# Nanobody edits against a RelE/ParE family toxin

The target was a type II toxin-antitoxin system RelE/ParE family toxin from Sphingobacteriaceae.

Target sequence: MNHILRYSPDAETDLDEIDEYYTDISSSVVKNFFKEFFETIAFIEQDPKLFQVRYRGIRIAPMYRYPYGIHYIHNQNSITILRVLHTKRYFK

Starting nanobody, numbered sequentially along the chain: QVQLVESGGGSVQAGGSLRLSCAASGTIRSIALMGWFRQAPGKEREGVAALSLYIDSTYYADSVKGRFTVSLDNAKNTVYLQMNSLKPEDTALYYCAAFPSSTSGPLDEEYAAYWGQGTQVTVSA

The two are predicted to dock like this:
């Protein structure tokens, strides 16, 4: 089943900040981060309920190689990415 | 928010070639896939070709396979559509589109989040 995927303004800001952070370190690191980010998005799309609800109806899909989680909600055939946060910032 | 600007359209005789460009700007890291759609007069808009920005995957409509090639210039955040062996039936307004997901209908406009203004391609017999 295909889902309509959207990003909140906060998630867009999170992605811009992550991009800037890793680009200052290495162009290969930023490329690998976003490759894994979209692989994690694909896992969410394949089974939006795989990750349990953690707070306020929000689910967190953890990334494997990077200490970040993708905070999202799933409603019918839509997925909204709310935040992309470092694990130390999860409930802020 | 993502902005898309197409260029490269024009008129060409059948058998000719054109190369379209689509430059992306804004929050480009929210985009997983970019692609091309076209709308001929009196017809519904249809998917033509797309590529994933982070996974080595490309997608083509059957009507253009072997004739059109989609490619990416990462340094410029620009996707190209090389159109060879053009036919009069390729005449259409060509749109660039960007998708937040590479797995949800890469040639289905329902899943596109951002659109360019379009560039006209006209192929004369």
């Amino acid at each position: 089943m295909n889902h309509i995927l959207r990003y909140s303004p906060d998630a867009e800001t999170d992605l811009d900040e992550i991009d800037e952070y890793y680009t200052d370190i290495s162009s290969s690191v930023v490329k690998n981060f976003f490759k894994e980010f979209f692989e994690t998005i694909a896992f969410i799309e394949q089974d939006p309920k795989l990750f349990q609800v953690r707070y306020r109806g929000i689910r967190i899909a953890p990334m494997y190689r990077y200490p970040y989680g993708i905070h999202y909600i799933h409603n019918q055939n839509s997925i909204t990415i709310l935040r992309v946060l470092h694990t130390k910032r999860y409930f802020k | 928010q993502v902005q898309l600007v197409e260029s490269g359209g024009g008129s060409v005789q059948a058998g000719g070639s054109l190369r379209l460009s689509c430059a992306a700007s804004g929050t480009i890291r929210s985009i997983a896939l970019m692609g091309w759609f076209r709308q001929a007069p009196g017809k519904e808009r249809e998917g033509v070709a797309a590529l994933s920005l982070y996974i080595d995957s490309t997608y083509y409509a059957d009507s253009v396979k072997g004739r059109f090639t989609v490619s990416l210039d990462n340094a410029k955040n620009t996707v190209y559509l090389q159109m060879n062996s053009l036919k009069p039936e390729d005449t259409a307004l060509y749109y660039c589109a960007a998708f937040p997901s590479s797995t949800s209908g890469p040639l289905d406009e329902e899943y596109a989040a951002y659109w360019g203004q379009g560039t006209q391609v006209t192929v004369s017999a």

All structures and outcomes here were computed by modelling, and none was tested experimentally.

## CDR1 and CDR3 at the target's N-terminal end

The first candidate changed binder isoleucine 31 to arginine and proline 100 to methionine, and the predicted effect was strongly negative. Ile31 had grazed target Phe38, while Pro100 had rested on target Leu5 and Tyr7. The edited binder could not be placed reliably, so its new contacts were unknown. Either side chain may have fitted poorly against these largely nonpolar surfaces. The starting design remained the incumbent.

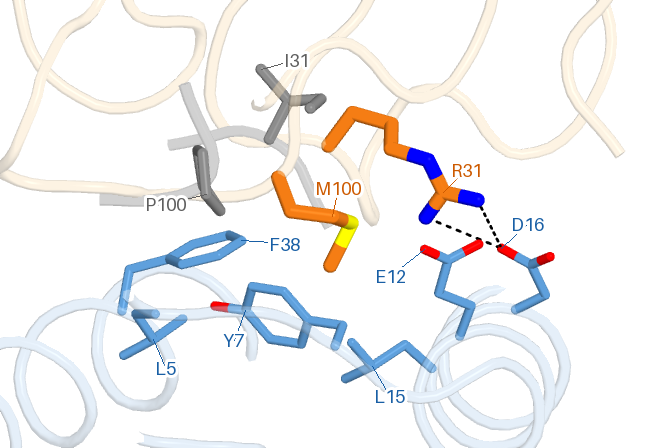
Isoleucine 31 to arginine and proline 100 to methionine near target Leu5, Tyr7 and Phe38, with old side chains gray, new ones orange and target residues blue. Throughout, dashed lines are the polar contacts of just the one model drawn; the description keeps to bonds found in a majority of the models.

Changing serine 104 to glycine and tyrosine 111 to aspartate, both in CDR3, was disfavored by the calculation. Ser104 had touched target Asn2 and hydrogen-bonded to Glu45, whereas glycine made no lasting contact. Tyr111 had covered target Asn2, His3 and Ile4, but the short, charged aspartate only brushed Met1. Binder Pro100 also left target Leu5. The loop probably lost too much support, and neither edit was kept.

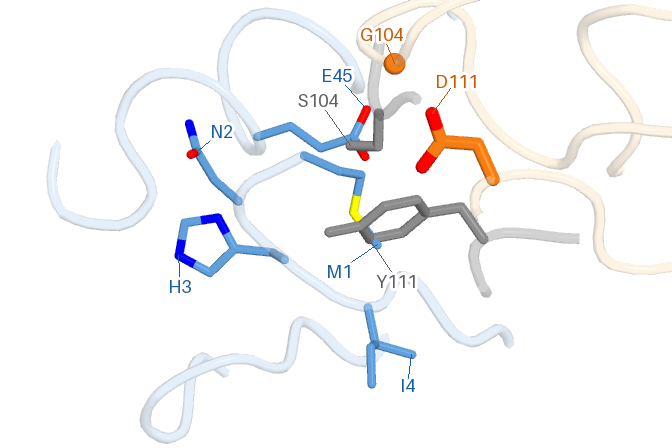
Serine 104 to glycine and tyrosine 111 to aspartate, with target residues Met1 through Ile4 and Glu45.

With alanine 32 to serine and glycine 105 to aspartate, the predicted effect was neutral, and the incumbent stood. Serine, only slightly larger than alanine, preserved the CDR1 contact with target Phe38. Position 105 gave up a marginal contact with target Asn2, and binder Tyr111 lost target His3, apparently at little cost.

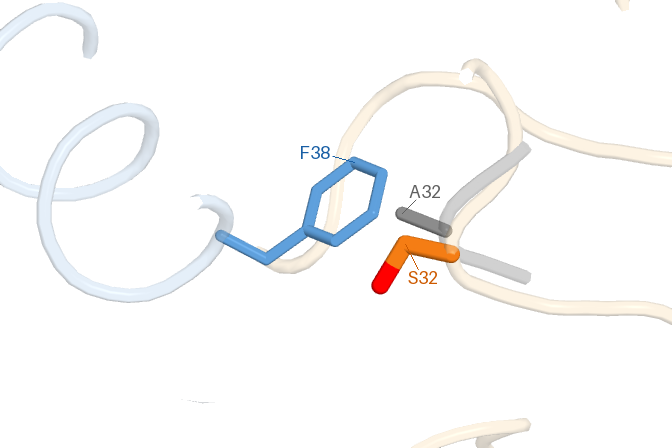
Alanine 32 to serine beside target Phe38.

Arginine 29 to leucine, combined with tyrosine 111 to alanine, had a negative predicted effect and was discarded. In CDR1, Arg29 had lain against target Phe34 and formed a salt bridge with Asp19. Leucine touched both and added target Leu15 and Asp16, but could not pair with a charge. Ala111 lost the tyrosine's contacts altogether. Elsewhere, a hydrogen bond to target Glu12 formed at binder Ser30 as another broke at Gln1, and Pro100 left target Tyr7. The wider reach of leucine did not appear to offset these losses.

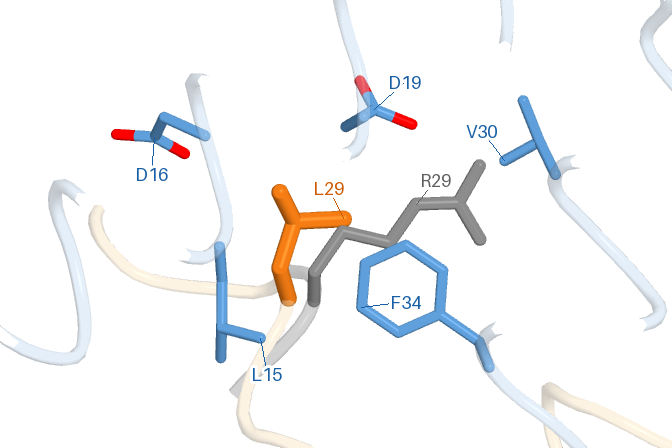
Arginine 29 to leucine among target Leu15, Asp16, Asp19, Val30 and Phe34.

## The surface around target Phe38

The calculation favored serine 30 to threonine together with tyrosine 54 to isoleucine, and this candidate became the incumbent. Thr30 in CDR1 lay against target Tyr7, as serine had. In CDR2, Ile54 retained target Phe38 but lost Phe34. The contacts did not explain the gain. Threonine's extra methyl group may have improved the local fit, although that edit was not tested alone.

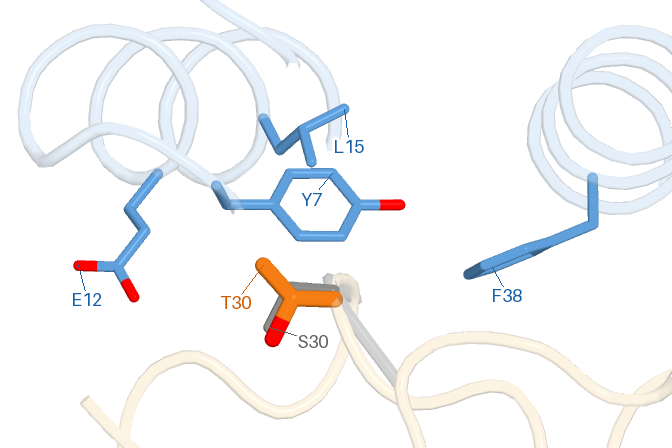
Serine 30 to threonine, with target Tyr7, Glu12, Leu15 and Phe38.

Returning isoleucine 54 to tyrosine while changing serine 102 to proline had a positive predicted effect. The restored ring reached target Phe34 and Lys35 as well as Phe38. Ser102 in CDR3 had made no stable contact, but proline settled against target Phe38, Ile41 and Ala42, and neighboring Ser101 gained target Leu5. Proline plausibly supplied nonpolar surface and stiffened the loop. The gain came despite binder Thr27 and Tyr114 losing hydrogen bonds to target Glu12. The new incumbent differed from the start only by Thr30 and Pro102.

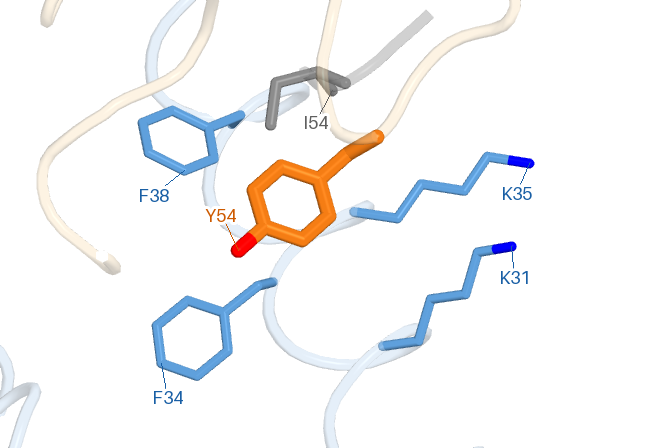
Isoleucine 54 to tyrosine beside target Lys31, Phe34, Lys35 and Phe38.

Glycine 105 to leucine and tyrosine 114 to arginine were neither favored nor disfavored by the calculation, and were not adopted. Position 105 stayed clear of the target with either residue. Tyr114 had only skimmed target Glu12, and arginine formed no lasting contact despite its complementary charge. Binder Ser101 lost target Leu5. Both edited CDR3 positions seemed peripheral.

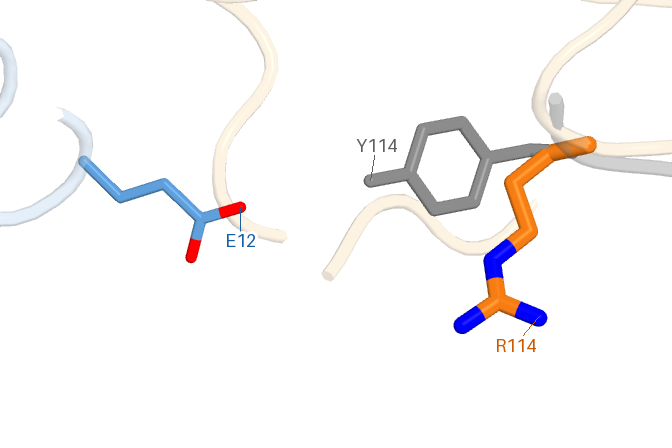
Tyrosine 114 to arginine, with target Glu12.

The pairing of arginine 29 to histidine with tyrosine 54 to arginine was strongly disfavored and was dropped. His29 still touched target Asp19 and Phe34, but a hydrogen bond replaced the salt bridge, consistent with histidine being mostly uncharged. Arg54 kept only target Phe38, losing Phe34 and Lys35. Its positive charge may also have been unwelcome near target Lys31 and Lys35.

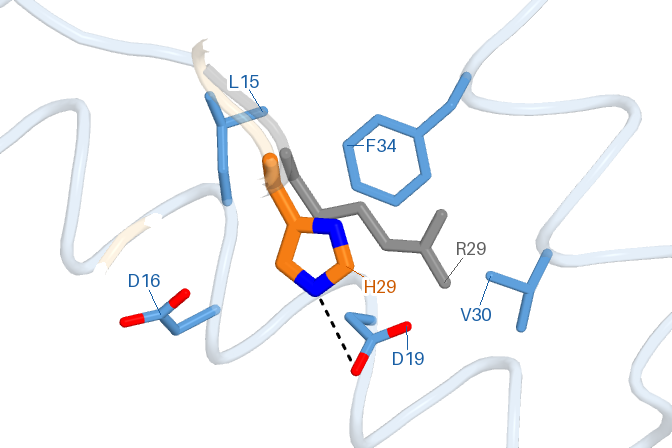
Arginine 29 to histidine near target Asp16, Asp19 and Phe34.

For tyrosine 54 to valine with proline 102 to arginine, the predicted effect was negative, leaving the incumbent in place. The smaller valine retained target Lys35 and Phe38 but not Phe34. Arg102 lost the proline's contacts with target Phe38, Ile41 and Ala42, suggesting that a long, charged side chain suited this nonpolar patch poorly. Binder Ser101 left target Leu5, while Thr27 regained its hydrogen bond to target Glu12.

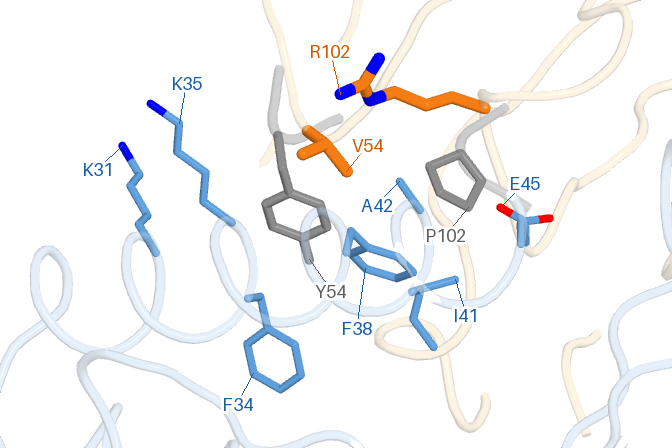
Tyrosine 54 to valine and proline 102 to arginine, with target Phe34, Lys35, Phe38, Ile41 and Ala42.

## Target Asp19, Phe34 and their surroundings

Arginine 29 to phenylalanine and serine 104 to phenylalanine were jointly disfavored by the calculation and were not retained. Phe29 lay against target Asp19 and Phe34 without a salt bridge. Phe104 made fuller contact with target Asn2 and Glu45 than serine had, though a nonpolar ring offers such polar residues little. Binder Tyr111 gained a hydrogen bond to target Asn2, but Gln1 lost its bond to target Glu12 and Ser101 left target Leu5. The missing charge pair was a plausible cause.

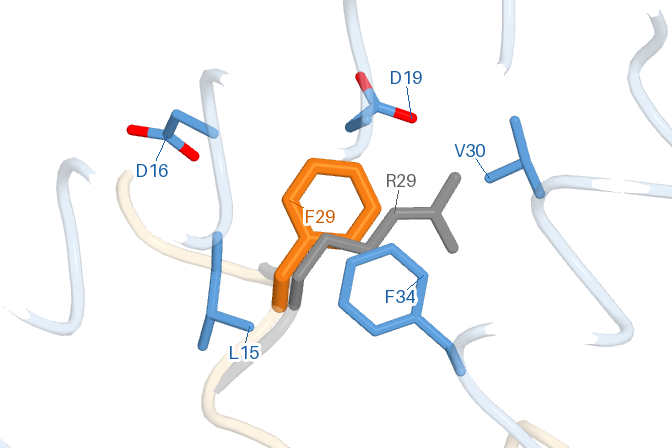
Arginine 29 to phenylalanine near target Leu15, Asp19 and Phe34.

A negative predicted effect followed threonine 27 to asparagine and arginine 29 to tyrosine, so the incumbent was unchanged. Asn27 touched target Glu12, as threonine had. Tyr29 maintained contact with target Asp19 and Phe34 and hydrogen-bonded to the aspartate. Since little else moved, this suggested that a neutral hydrogen bond was an inadequate substitute for the salt bridge, although Asn27 could have contributed.

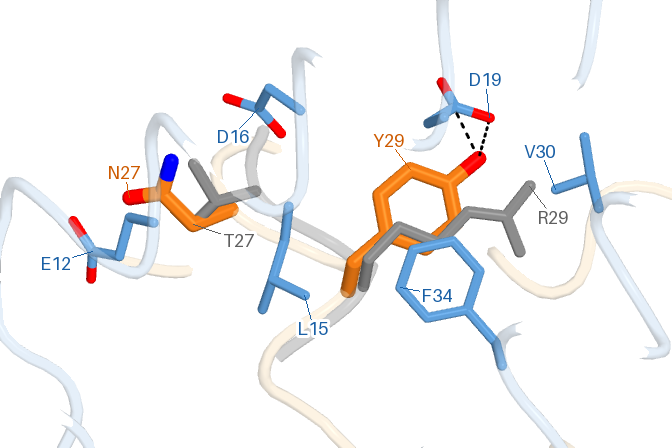
Threonine 27 to asparagine and arginine 29 to tyrosine, with target Glu12, Asp19 and Phe34.

Tyrosine 54 to glutamate with proline 100 to leucine gave essentially no predicted change, and neither edit was taken up. Glu54 held target Phe34 and Phe38 but lost Lys35, despite their opposite charges. Pro100 had touched only target Leu5 in the incumbent, whereas leucine also reached Tyr7. Binder Thr27 gained a hydrogen bond to target Glu12. Both edits may have been harmless, or a gain at one site may have masked a loss at the other.

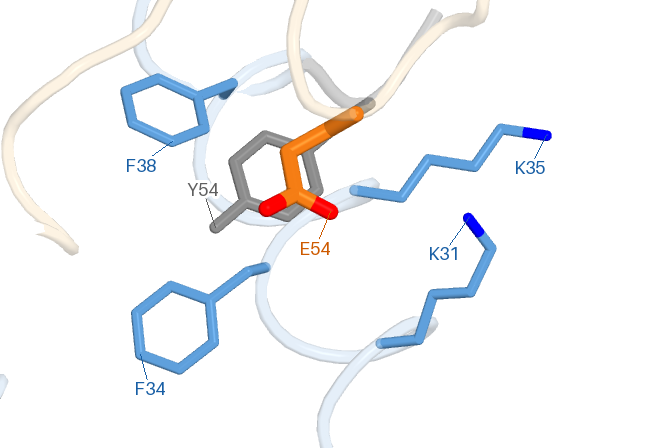
Tyrosine 54 to glutamate near target Lys31, Phe34, Lys35 and Phe38.

The candidate carrying tyrosine 54 to tryptophan and serine 101 to lysine was strongly disfavored and was set aside. Tyr54 had spanned target Phe34, Lys35 and Phe38, and Ser101 had touched target Leu5 while hydrogen-bonding to Glu45. No dependable binding arrangement emerged after the edits. Lysine could in principle pair with glutamate, but both replacements were larger, and either may have crowded the interface.

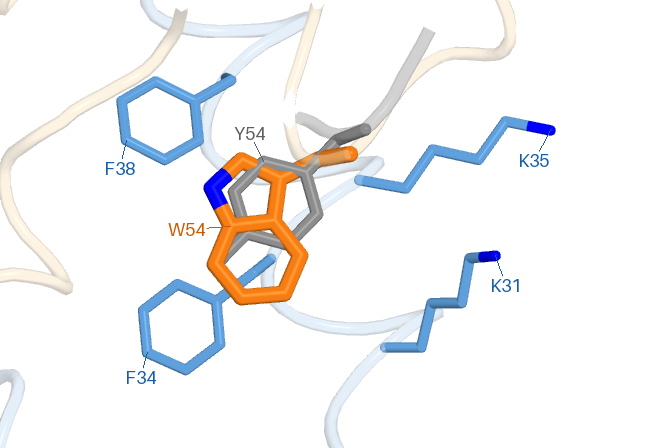
Tyrosine 54 to tryptophan, with target Phe34, Lys35 and Phe38.

Changing tyrosine 54 to leucine and glutamate 110 to isoleucine had a strongly negative predicted effect, and both edits were discarded. Leu54 retained only target Phe38. In CDR3, Ile110 brushed target Ile4, as glutamate had, and also Arg6. Binder Ala112 and Ala113 gained contacts with target Arg6, and Tyr114 hydrogen-bonded to target Glu12. The contacts did not account for so large a decline, since Ile54 had been similarly limited in a favored candidate. Removing a negative charge near target Arg6 may have mattered.

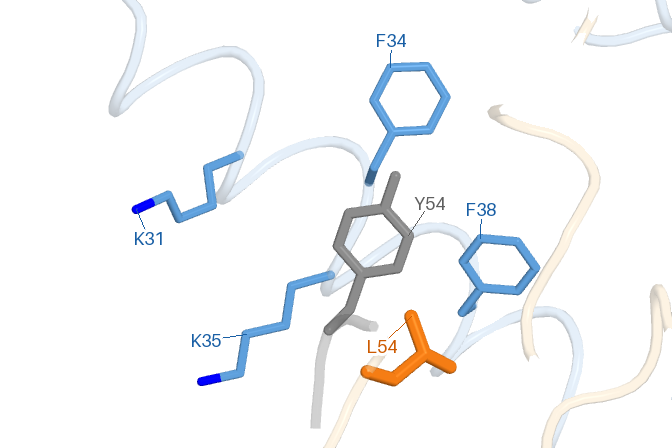
Tyrosine 54 to leucine beside target Phe34, Lys35 and Phe38.

## The target's N-terminal strand and Glu45

The calculation disfavored tyrosine 111 to tryptophan with tyrosine 114 to leucine, and the incumbent stood. Trp111 kept target Asn2 but lost Ile4, and Leu114 lost the faint contact with target Glu12. Binder Pro100 and Ser101 both came away from target Leu5. Because an earlier candidate had tolerated replacement of Tyr114, the bulkier ring at 111 was the likelier cause, perhaps by shifting CDR3 off the strand.

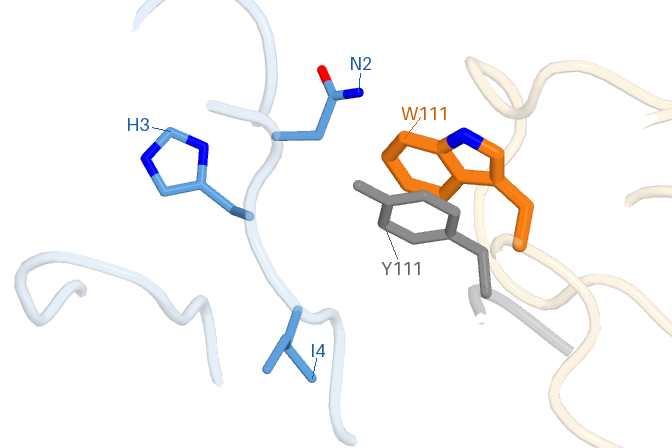
Tyrosine 111 to tryptophan, with target Asn2, His3 and Ile4.

Arginine 29 to glutamine plus threonine 103 to valine gave a large negative predicted effect and was not carried forward. Gln29 still touched target Asp19 and Phe34 but formed no salt bridge. Valine resembles threonine in shape but lacks its hydroxyl, so position 103 stayed against target Ala42 and Glu45 while losing the hydrogen bond to the latter. Binder Gln1 also lost its bond to target Glu12, and Ser101 left target Leu5. Leaving these acidic residues without their partners was probably costly.

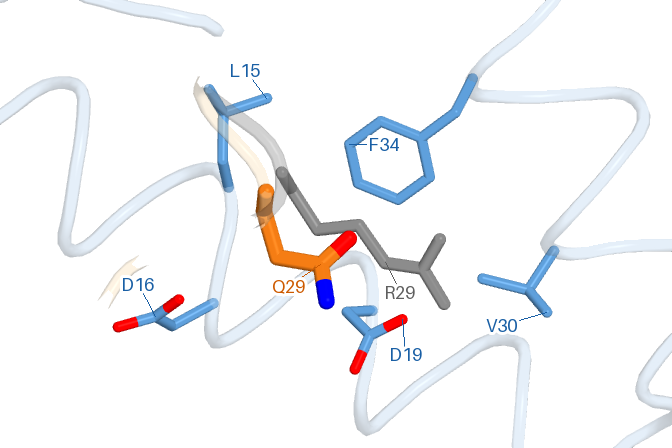
Arginine 29 to glutamine near target Asp16, Asp19 and Phe34.

Reverting threonine 30 to serine while changing isoleucine 31 to leucine was strongly disfavored by the calculation, so both original residues stayed. Ser30 still met target Tyr7, and Leu31 grazed target Phe38 just as isoleucine had. Binder Thr27 even gained a hydrogen bond to target Glu12, and Ile55 reached target Lys35. These contacts left the decline unexplained. Both edits removed a beta-branched side chain, which may have altered the shape of CDR1.

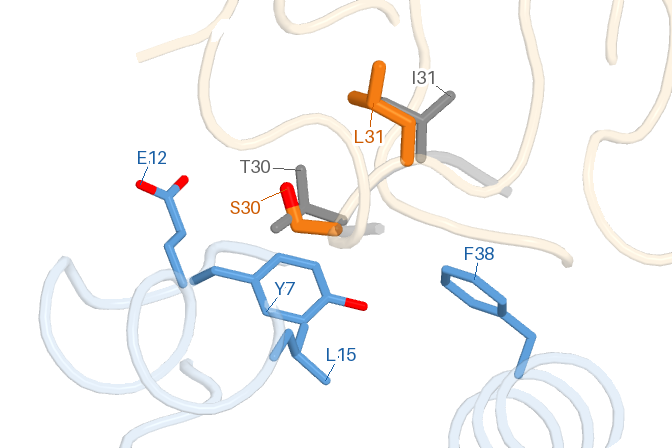
Threonine 30 to serine and isoleucine 31 to leucine, with target Tyr7, Glu12, Leu15 and Phe38.

With proline 100 to leucine and threonine 103 to serine, the predicted effect was positive, and the candidate replaced the incumbent. Leu100 again extended the contact from target Leu5 to Tyr7, placing a larger hydrophobic group along the strand. Ser103 gave up target Ala42 but, unlike valine, preserved the hydrogen bond to Glu45. Leu100 had also appeared in a neutral candidate, so the gain could not be assigned to either edit alone.

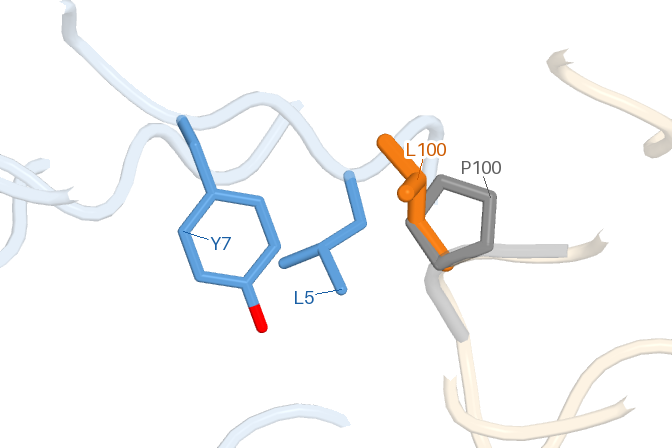
Proline 100 to leucine beside target Leu5 and Tyr7.

## The interface as a whole

This last incumbent was the best design overall. It carried serine 30 to threonine, proline 100 to leucine, serine 102 to proline and threonine 103 to serine. The calculation strongly favored it over the start and modelled its interface with confidence.

Final sequence: QVQLVESGGGSVQAGGSLRLSCAASGTIRTIALMGWFRQAPGKEREGVAALSLYIDSTYYADSVKGRFTVSLDNAKNTVYLQMNSLKPEDTALYYCAAFLSPSSGPLDEEYAAYWGQGTQVTVSA

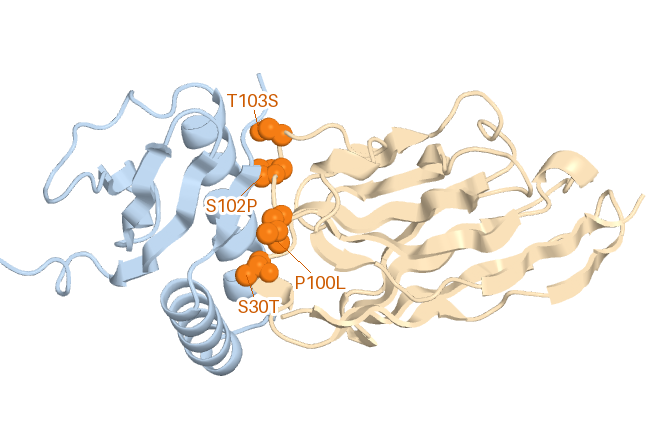
The final complex, with the target pale blue, the binder pale orange and side chains that differ from the start as orange spheres.

The predictions favored nonpolar contact along the target's strand and helix, flanked by partners for its acidic residues. On the binder, this meant leucine at 100 against target Leu5 and Tyr7, threonine at 30 against Tyr7, and proline at 102 against Phe38, Ile41 and Ala42. Tyrosine at 54 covered target Phe34, Lys35 and Phe38, although some substitutes were tolerated. The favored polar partners were binder Arg29 for target Asp19, small hydroxyl side chains at 101 and 103 for target Glu45, and the Gln1 backbone for target Glu12. Binder positions 32, 105 and 114 appeared more permissive.

Because edits came in pairs, each preference remained an inference. With that limit, the predictions argued against replacing binder Arg29, Ile31 or Tyr111, placing long, charged side chains at 101 or 102, or removing the hydroxyl at 103.